Refining a minibinder against a Bacillales aldolase

A loop histidine, contacted by both helices of a 65-residue minibinder, marks this site on 4-hydroxy-4-methyl-2-oxoglutarate aldolase from Bacillales. All structures and binding effects here are model predictions, and experiments might show something different.

Target sequence: MKTADLCDKYADQLKLCKLPLSSYGGKKEFHGFIRTVEVFEDNSMVKESLQTIEPGTVLVVDGAGSRNCALLGDLLAGIAADRKISGIIINGCVRDSSELAAIPVGVKAIGTCPFKSKKRGEGTKHIPLSFGEVDWIPGQYVYADNDGILIAERPVHT

Starting binder: SVVSEEQLQNSLAYYQRELRAAEARYDRLMKASGGRKTRAVRRTEREIASLKQQIAKTLEMLAEL

Predicted structure:
Amino acid sequence: MKTADLCDKYADQLKLCKLPLSSYGGKKEFHGFIRTVEVFEDNSMVKESLQTIEPGTVLVVDGAGSRNCALLGDLLAGIAADRKISGIIINGCVRDSSELAAIPVGVKAIGTCPFKSKKRGEGTKHIPLSFGEVDWIPGQYVYADNDGILIAERPVHT
Amino acid sequence: SVVSEEQLQNSLAYYQRELRAAEARYDRLMKASGGRKTRAVRRTEREIASLKQQIAKTLEMLAEL
Repeated sequence: MKTADLCDKYADQLKLCKLPLSSYGGKKEFHGFIRTVEVFEDNSMVKESLQTIEPGTVLVVDGAGSRNCALLGDLLAGIAADRKISGIIINGCVRDSSELAAIPVGVKAIGTCPFKSKKRGEGTKHIPLSFGEVDWIPGQYVYADNDGILIAERPVHT
Repeated sequence: SVVSEEQLQNSLAYYQRELRAAEARYDRLMKASGGRKTRAVRRTEREIASLKQQIAKTLEMLAEL
């Protein structure tokens, strides 16, 4: 169901992410339960999360808006697609954008950067995040398409 | 439906596995620090607290089916 149609029906149950995010993945529409990770220029916990979260979920990554490196490239997006993860929403950058476009997973990010991130095992999983003028609470639900990204406490589609 | 019993059971299993891993990591970090609450210990405590909340929420949703 489109985000515009969801807003027409359920506006008072939805919060809109105000951070401009571009689509890089092969799926333009996706939804799922929120899983979270907070990182800073280190994608160790992004990789670990993509290897462990359930099919059909959406990983939300708060990279603090850093444009100094990429937190996701084609290898990790491929793992996500193989594990049937619905999507990845990143307050940070990606790389391998041409390859990402052919991988059947949702990917939203603030931009691209060709530099790789650190691999020092840092980051915090499972905690609430705050960016885009919304809170991203683990276990809540997210809907994304070309028109926007909406958060609900529980799924509103039936 | 996007929210099914199978999906909720999968979520519960995921959270329980992650909680066991986080609790084991907490024990290792506390041993390594001699009982001091380092930054890594405090980060792990935050993870454990959130995982416990998610388990409780998931069980509540299952009970509503």

The histidine is target H126, met by binder Y14 and E18 from helix 1 and E47, S50 and L51 from helix 2. Elsewhere, binder V3 and Q7 rest against target F33. Each round makes one or more swaps in the template, meaning the best design so far, and is judged against it.

1. E47→H, in helix 2, greatly reduces predicted binding. The glutamate lies against target T124, K125 and H126 and hydrogen-bonds to the K125 backbone. With histidine, the binder cannot be placed reliably, perhaps because a rigid ring cannot meet that backbone as the flexible side chain does.

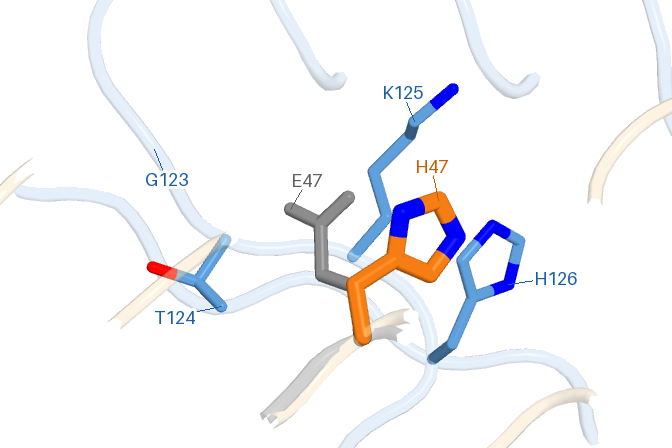
E47→H laid onto the template's pose near target T124, K125 and H126, with the old side chain gray, the new one orange and target residues blue. The close-ups each come from a single predicted structure, whose polar contacts are dashed; a bond that most other predictions lack is treated as absent in the text.

2. Q54→M, in helix 2, improves predicted binding and gives the new template. Glutamine touches target P138 and hydrogen-bonds to its backbone, while methionine keeps only the packing. A nonpolar side chain may suit the proline ring well enough to outweigh the lost bond.

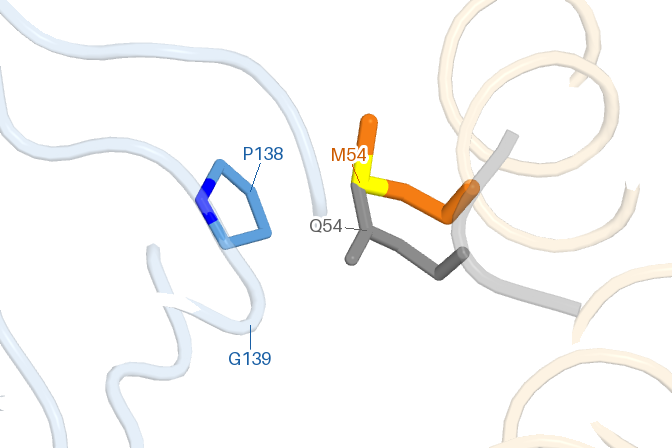
Q54→M beside target P138 and G139.

3. With E47→Q, the design is expected to be a much weaker binder. The glutamate's contacts with target T124 and K125 give way to an uncertain binding mode. Glutamine has similar reach but no charge, so the charge may matter in this template, although no salt bridge explains why.

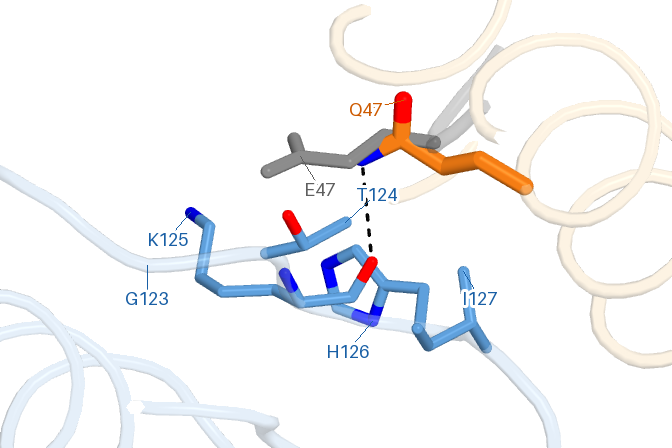
E47→Q along the target loop from G123 to I127.

4. R43→P, in helix 2, is inferior by the score. Arginine touches target E122 and T124, whereas proline reaches only T124. Binder E47 also loses its T124 contact and its bond to the K125 backbone, suggesting that proline disturbs the neighboring helical turn.

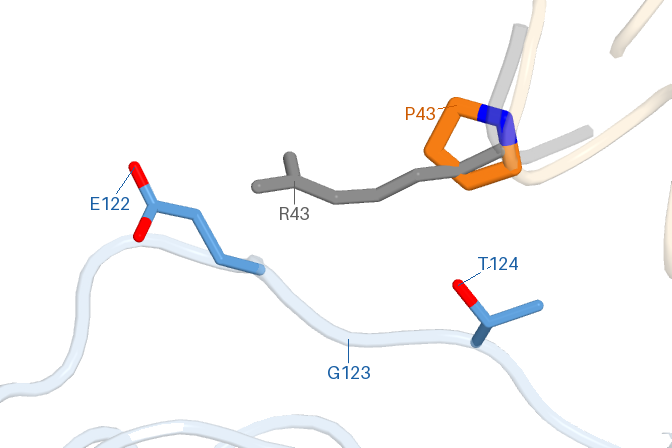
R43→P with target E122, G123 and T124.

5. E47→D sharply reduces predicted binding. No dependable pose replaces the one in which glutamate meets target T124 and K125. Aspartate keeps the charge but is one carbon shorter, so reach toward the K125 backbone probably matters.

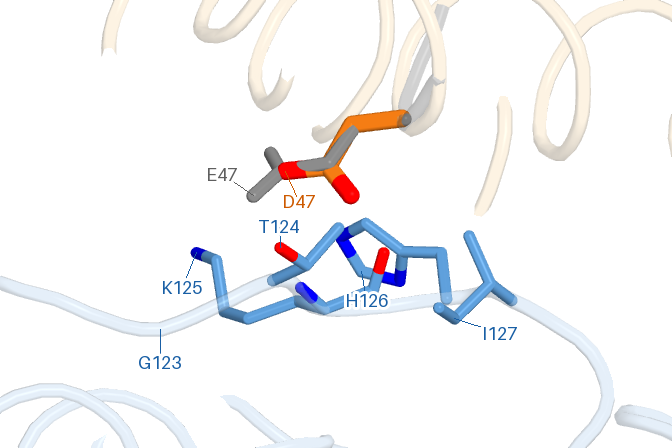
E47→D overlaid on the template's pose, near target T124, K125 and H126.

6. S50→N, in helix 2, is expected to make a weaker binder. Serine hydrogen-bonds to the backbone of target H126 and touches I127. Asparagine lies against both residues without that bond, which suggests that the small hydroxyl fits this spot better.

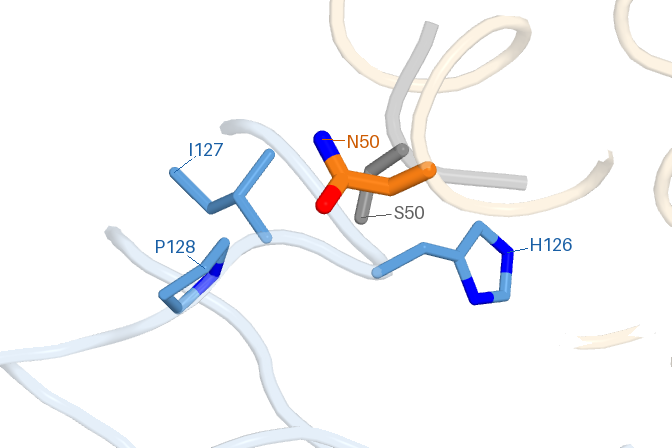
S50→N with target H126, I127 and P128.

7. Y15→P, in helix 1, is far inferior by the score. In this template tyrosine only grazes target R35, P138 and G139, and proline just brushes E54. Some packing appears elsewhere, but binder Q7 leaves target F33, binder R46 loses its salt bridge to target E38, and binder E47 loses its backbone bond. Lacking an amide hydrogen, proline probably distorts the helix.

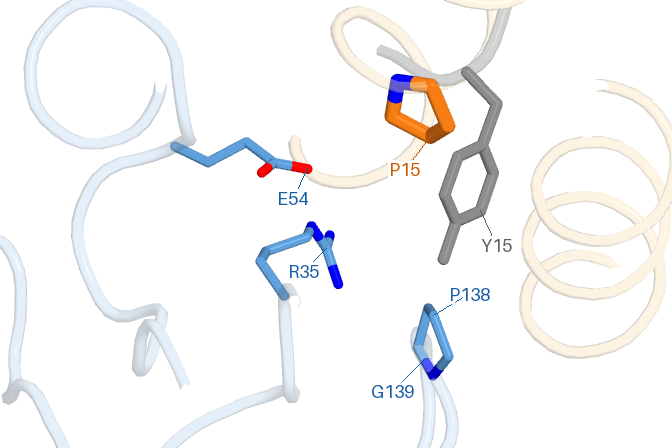
Y15→P among target R35, E54, P138 and G139.

8. After R43→Q, predicted binding is reduced. Arginine's packing against target E122 and T124 dwindles to glancing contact with G123 and T124. As with proline, the cost may lie in removing a long, positive side chain from beside an acidic residue.

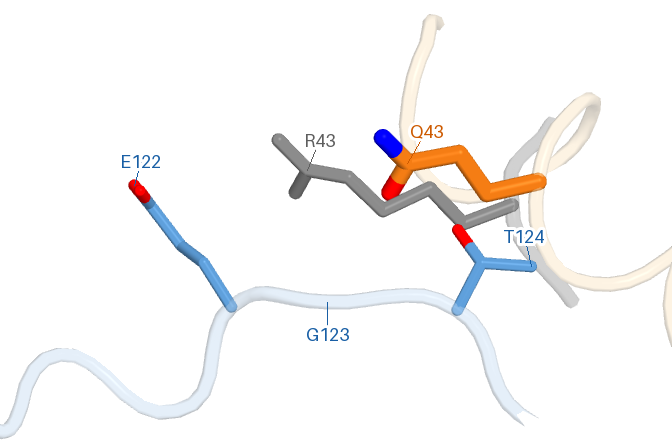
R43→Q near target E122, G123 and T124.

9. S1→L/E47→S/S50→L is expected to give a far weaker binder. Binder S1, in the N-terminal loop, has no lasting contact, but E47 and S50 bond to the backbone of target K125 and H126. The variant has no reliable placement. Losing those bonds is a plausible cause, though the swaps cannot be judged separately.

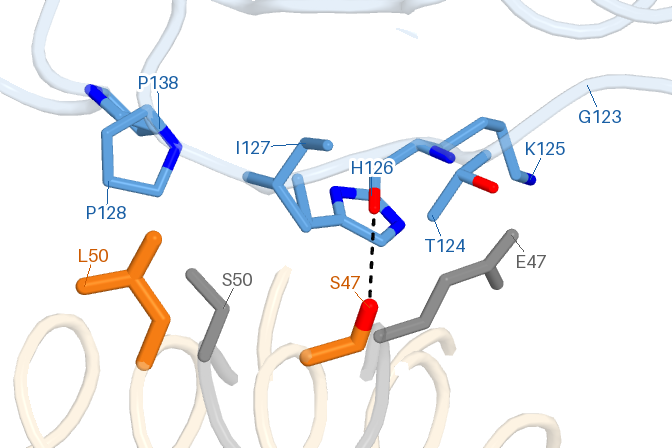
E47→S/S50→L with target K125, H126, I127 and P138.

10. S1→N/E18→M/R46→V greatly reduces predicted binding. In the template, E18 on helix 1 forms a salt bridge with target K125 and a hydrogen bond with H126, while R46 on helix 2 pairs with target E38 and touches I127. The nonpolar replacements can form neither salt bridge, which may explain why the pose becomes uncertain, but no single swap can be blamed.

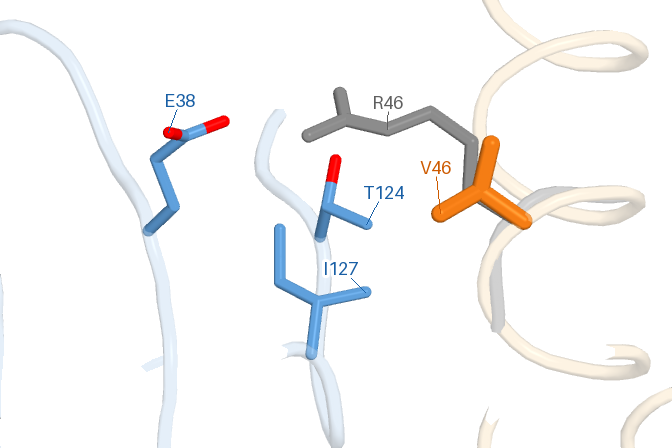
R46→V laid onto the template's pose, with target E38, T124 and I127.

11. E18→D is markedly inferior by the score. Aspartate keeps the bonds to target K125 and H126, but loses the packing against H126 and sits near the like charge of target E48. The binder shifts, trading contacts at target F33, I53 and P155 for others at E54 and P55. The shorter side chain may pull the helix out of position to reach its partners.

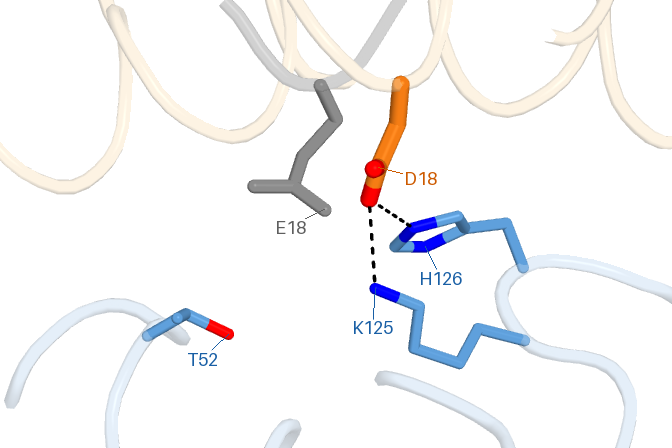
E18→D beside target T52, K125 and H126.

12. Y15→L improves predicted binding and is carried forward. Like tyrosine, leucine only skims target R35, so the explanation probably lies elsewhere. Binder L8 and M61 now meet target F33, and binder M54 reaches G139, although the salt bridge to target E38, the bond to the K125 backbone and a contact with I127 are lost. A smaller residue that favors helices may let these nonpolar surfaces settle together.

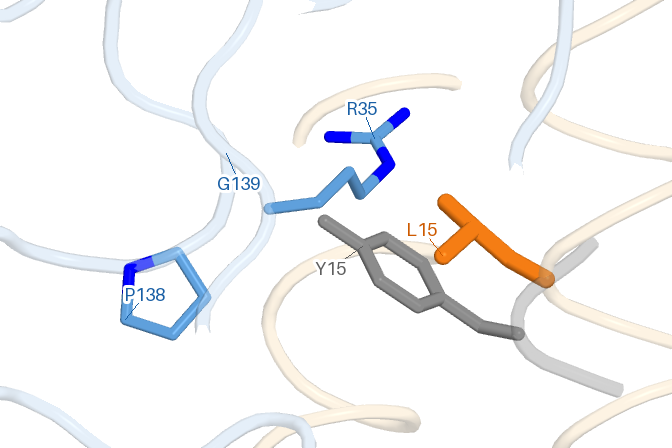
Y15→L with target R35, P138 and G139.

13. V2→I/E47→Q/K57→S is expected to yield a stronger binder and becomes the template. Position 2, in the N-terminal loop, moves from target T158 to H157. Binder E47 by now touches only target H126, whereas Q47 meets T124 and restores the bond to the K125 backbone. In helix 2, S57 makes no steady contact but removes a positive charge from beside target R154, plausibly easing repulsion. E47→Q alone fared badly in round 3, so its effect appears to depend on the surrounding sequence, and this round cannot apportion the credit.

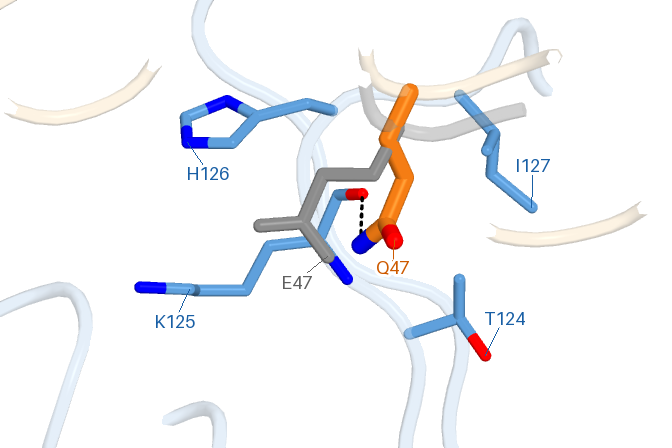
E47→Q with target T124, K125, H126 and I127.

14. With I2→K, predicted binding is reduced. Isoleucine rests against target H157, which lysine hardly reaches, and binder Q7 loses a hydrogen bond to the backbone of target P55. A charged side chain may seat the N-terminal end less well than a branched, nonpolar one.

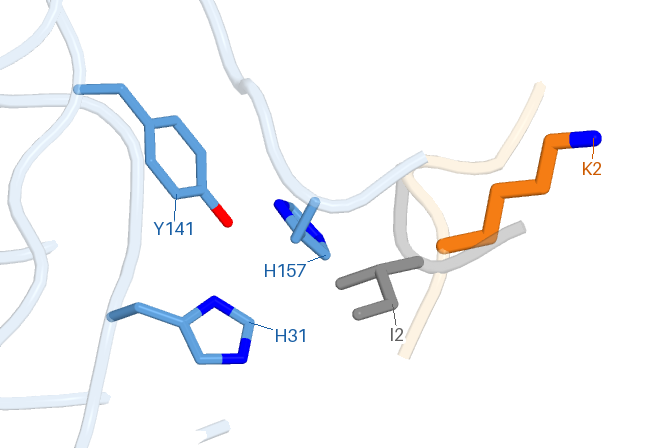
I2→K near target H31, Y141 and H157.

15. L51→N, in helix 2, is expected to produce a much weaker binder. Leucine presses against target H126, while asparagine makes only faint contact. Binder Y14 gains a hydrogen bond to that histidine, but this apparently cannot replace nonpolar cover for the ring.

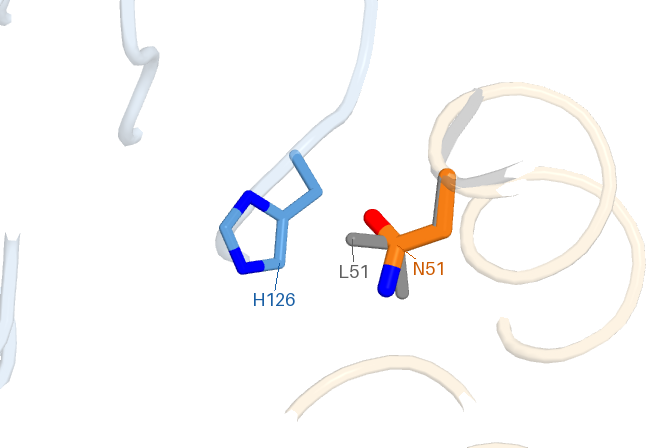
L51→N beside target H126.

16. L8→K, in helix 1, is far inferior by the score. Leucine's contact with target F33 disappears, and lysine finds no steady partner. Despite new contacts at target H126 and R35, binder V3 leaves P155 and binder Q7 loses its bond to P55. The aromatic ring of F33 seems to need a nonpolar neighbor here.

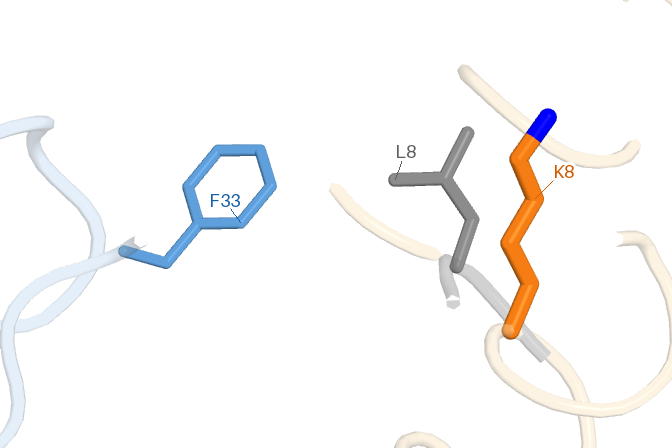
L8→K beside target F33.

17. I2→V leaves predicted binding essentially unchanged, and the template keeps isoleucine. Valine makes lighter contact with target H157 at no clear cost. Because this reverses one swap of round 13, that gain probably owes more to E47→Q, K57→S or both.

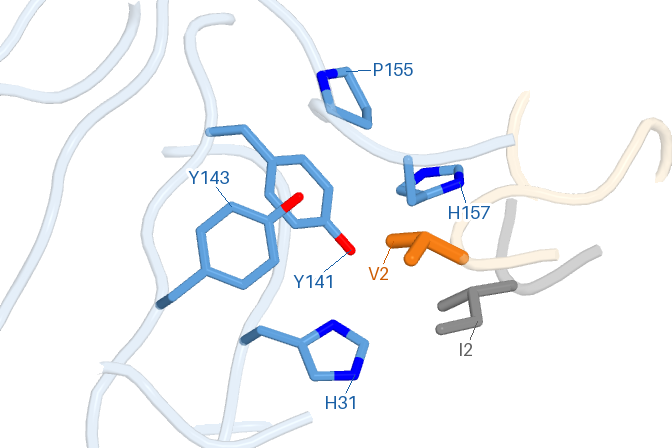
I2→V among target H31, Y141, Y143, P155 and H157.

18. N10→D, in helix 1, reduces predicted binding. Asparagine brushes target E54, whereas aspartate holds no contact, and binder Q7 again loses its bond to target P55. Repulsion between the new carboxylate and E54 is a reasonable explanation.

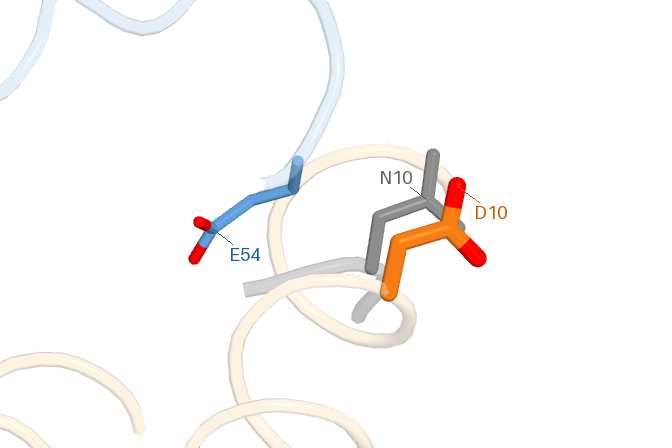
N10→D beside target E54.

The best design is the template from round 13, which carries V2→I/Y15→L/E47→Q/Q54→M/K57→S. It is far superior to the start by the score, and its interface is predicted with confidence.

Final binder: SIVSEEQLQNSLAYLQRELRAAEARYDRLMKASGGRKTRAVRRTERQIASLKQMIASTLEMLAEL

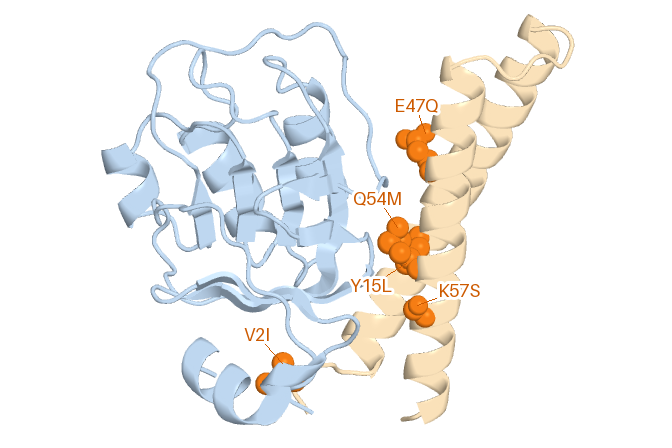
The final complex, with the target pale blue, the binder pale orange and side chains that differ from the start as orange spheres.

The predictions favor a binder that surrounds target H126 and bonds to its loop. On the binder, that means a full-length glutamate at 18 for target K125 and H126, a leucine at 51 against the ring, and a small hydroxyl at 50 for the backbone. Position 47 suits a polar side chain with the reach of glutamate or glutamine, the choice depending on the rest of the design, and arginine is preferred at 43. Binder Y14 against target H126, S11 bonded to target R35 and E54, and E64 paired with target R154 also contribute contacts, though none is tested by a swap.

Away from the histidine, the predictions favor nonpolar packing: binder V3, L8 and M61 around target F33, methionine at 54 against target P138 and G139, leucine at 15, and isoleucine or valine at 2. They disfavor proline in the helices, shortened acids at 18 and 47, asparagine at 50 or 51, lysine at 2 or 8, and probably like charges near target E54 and R154.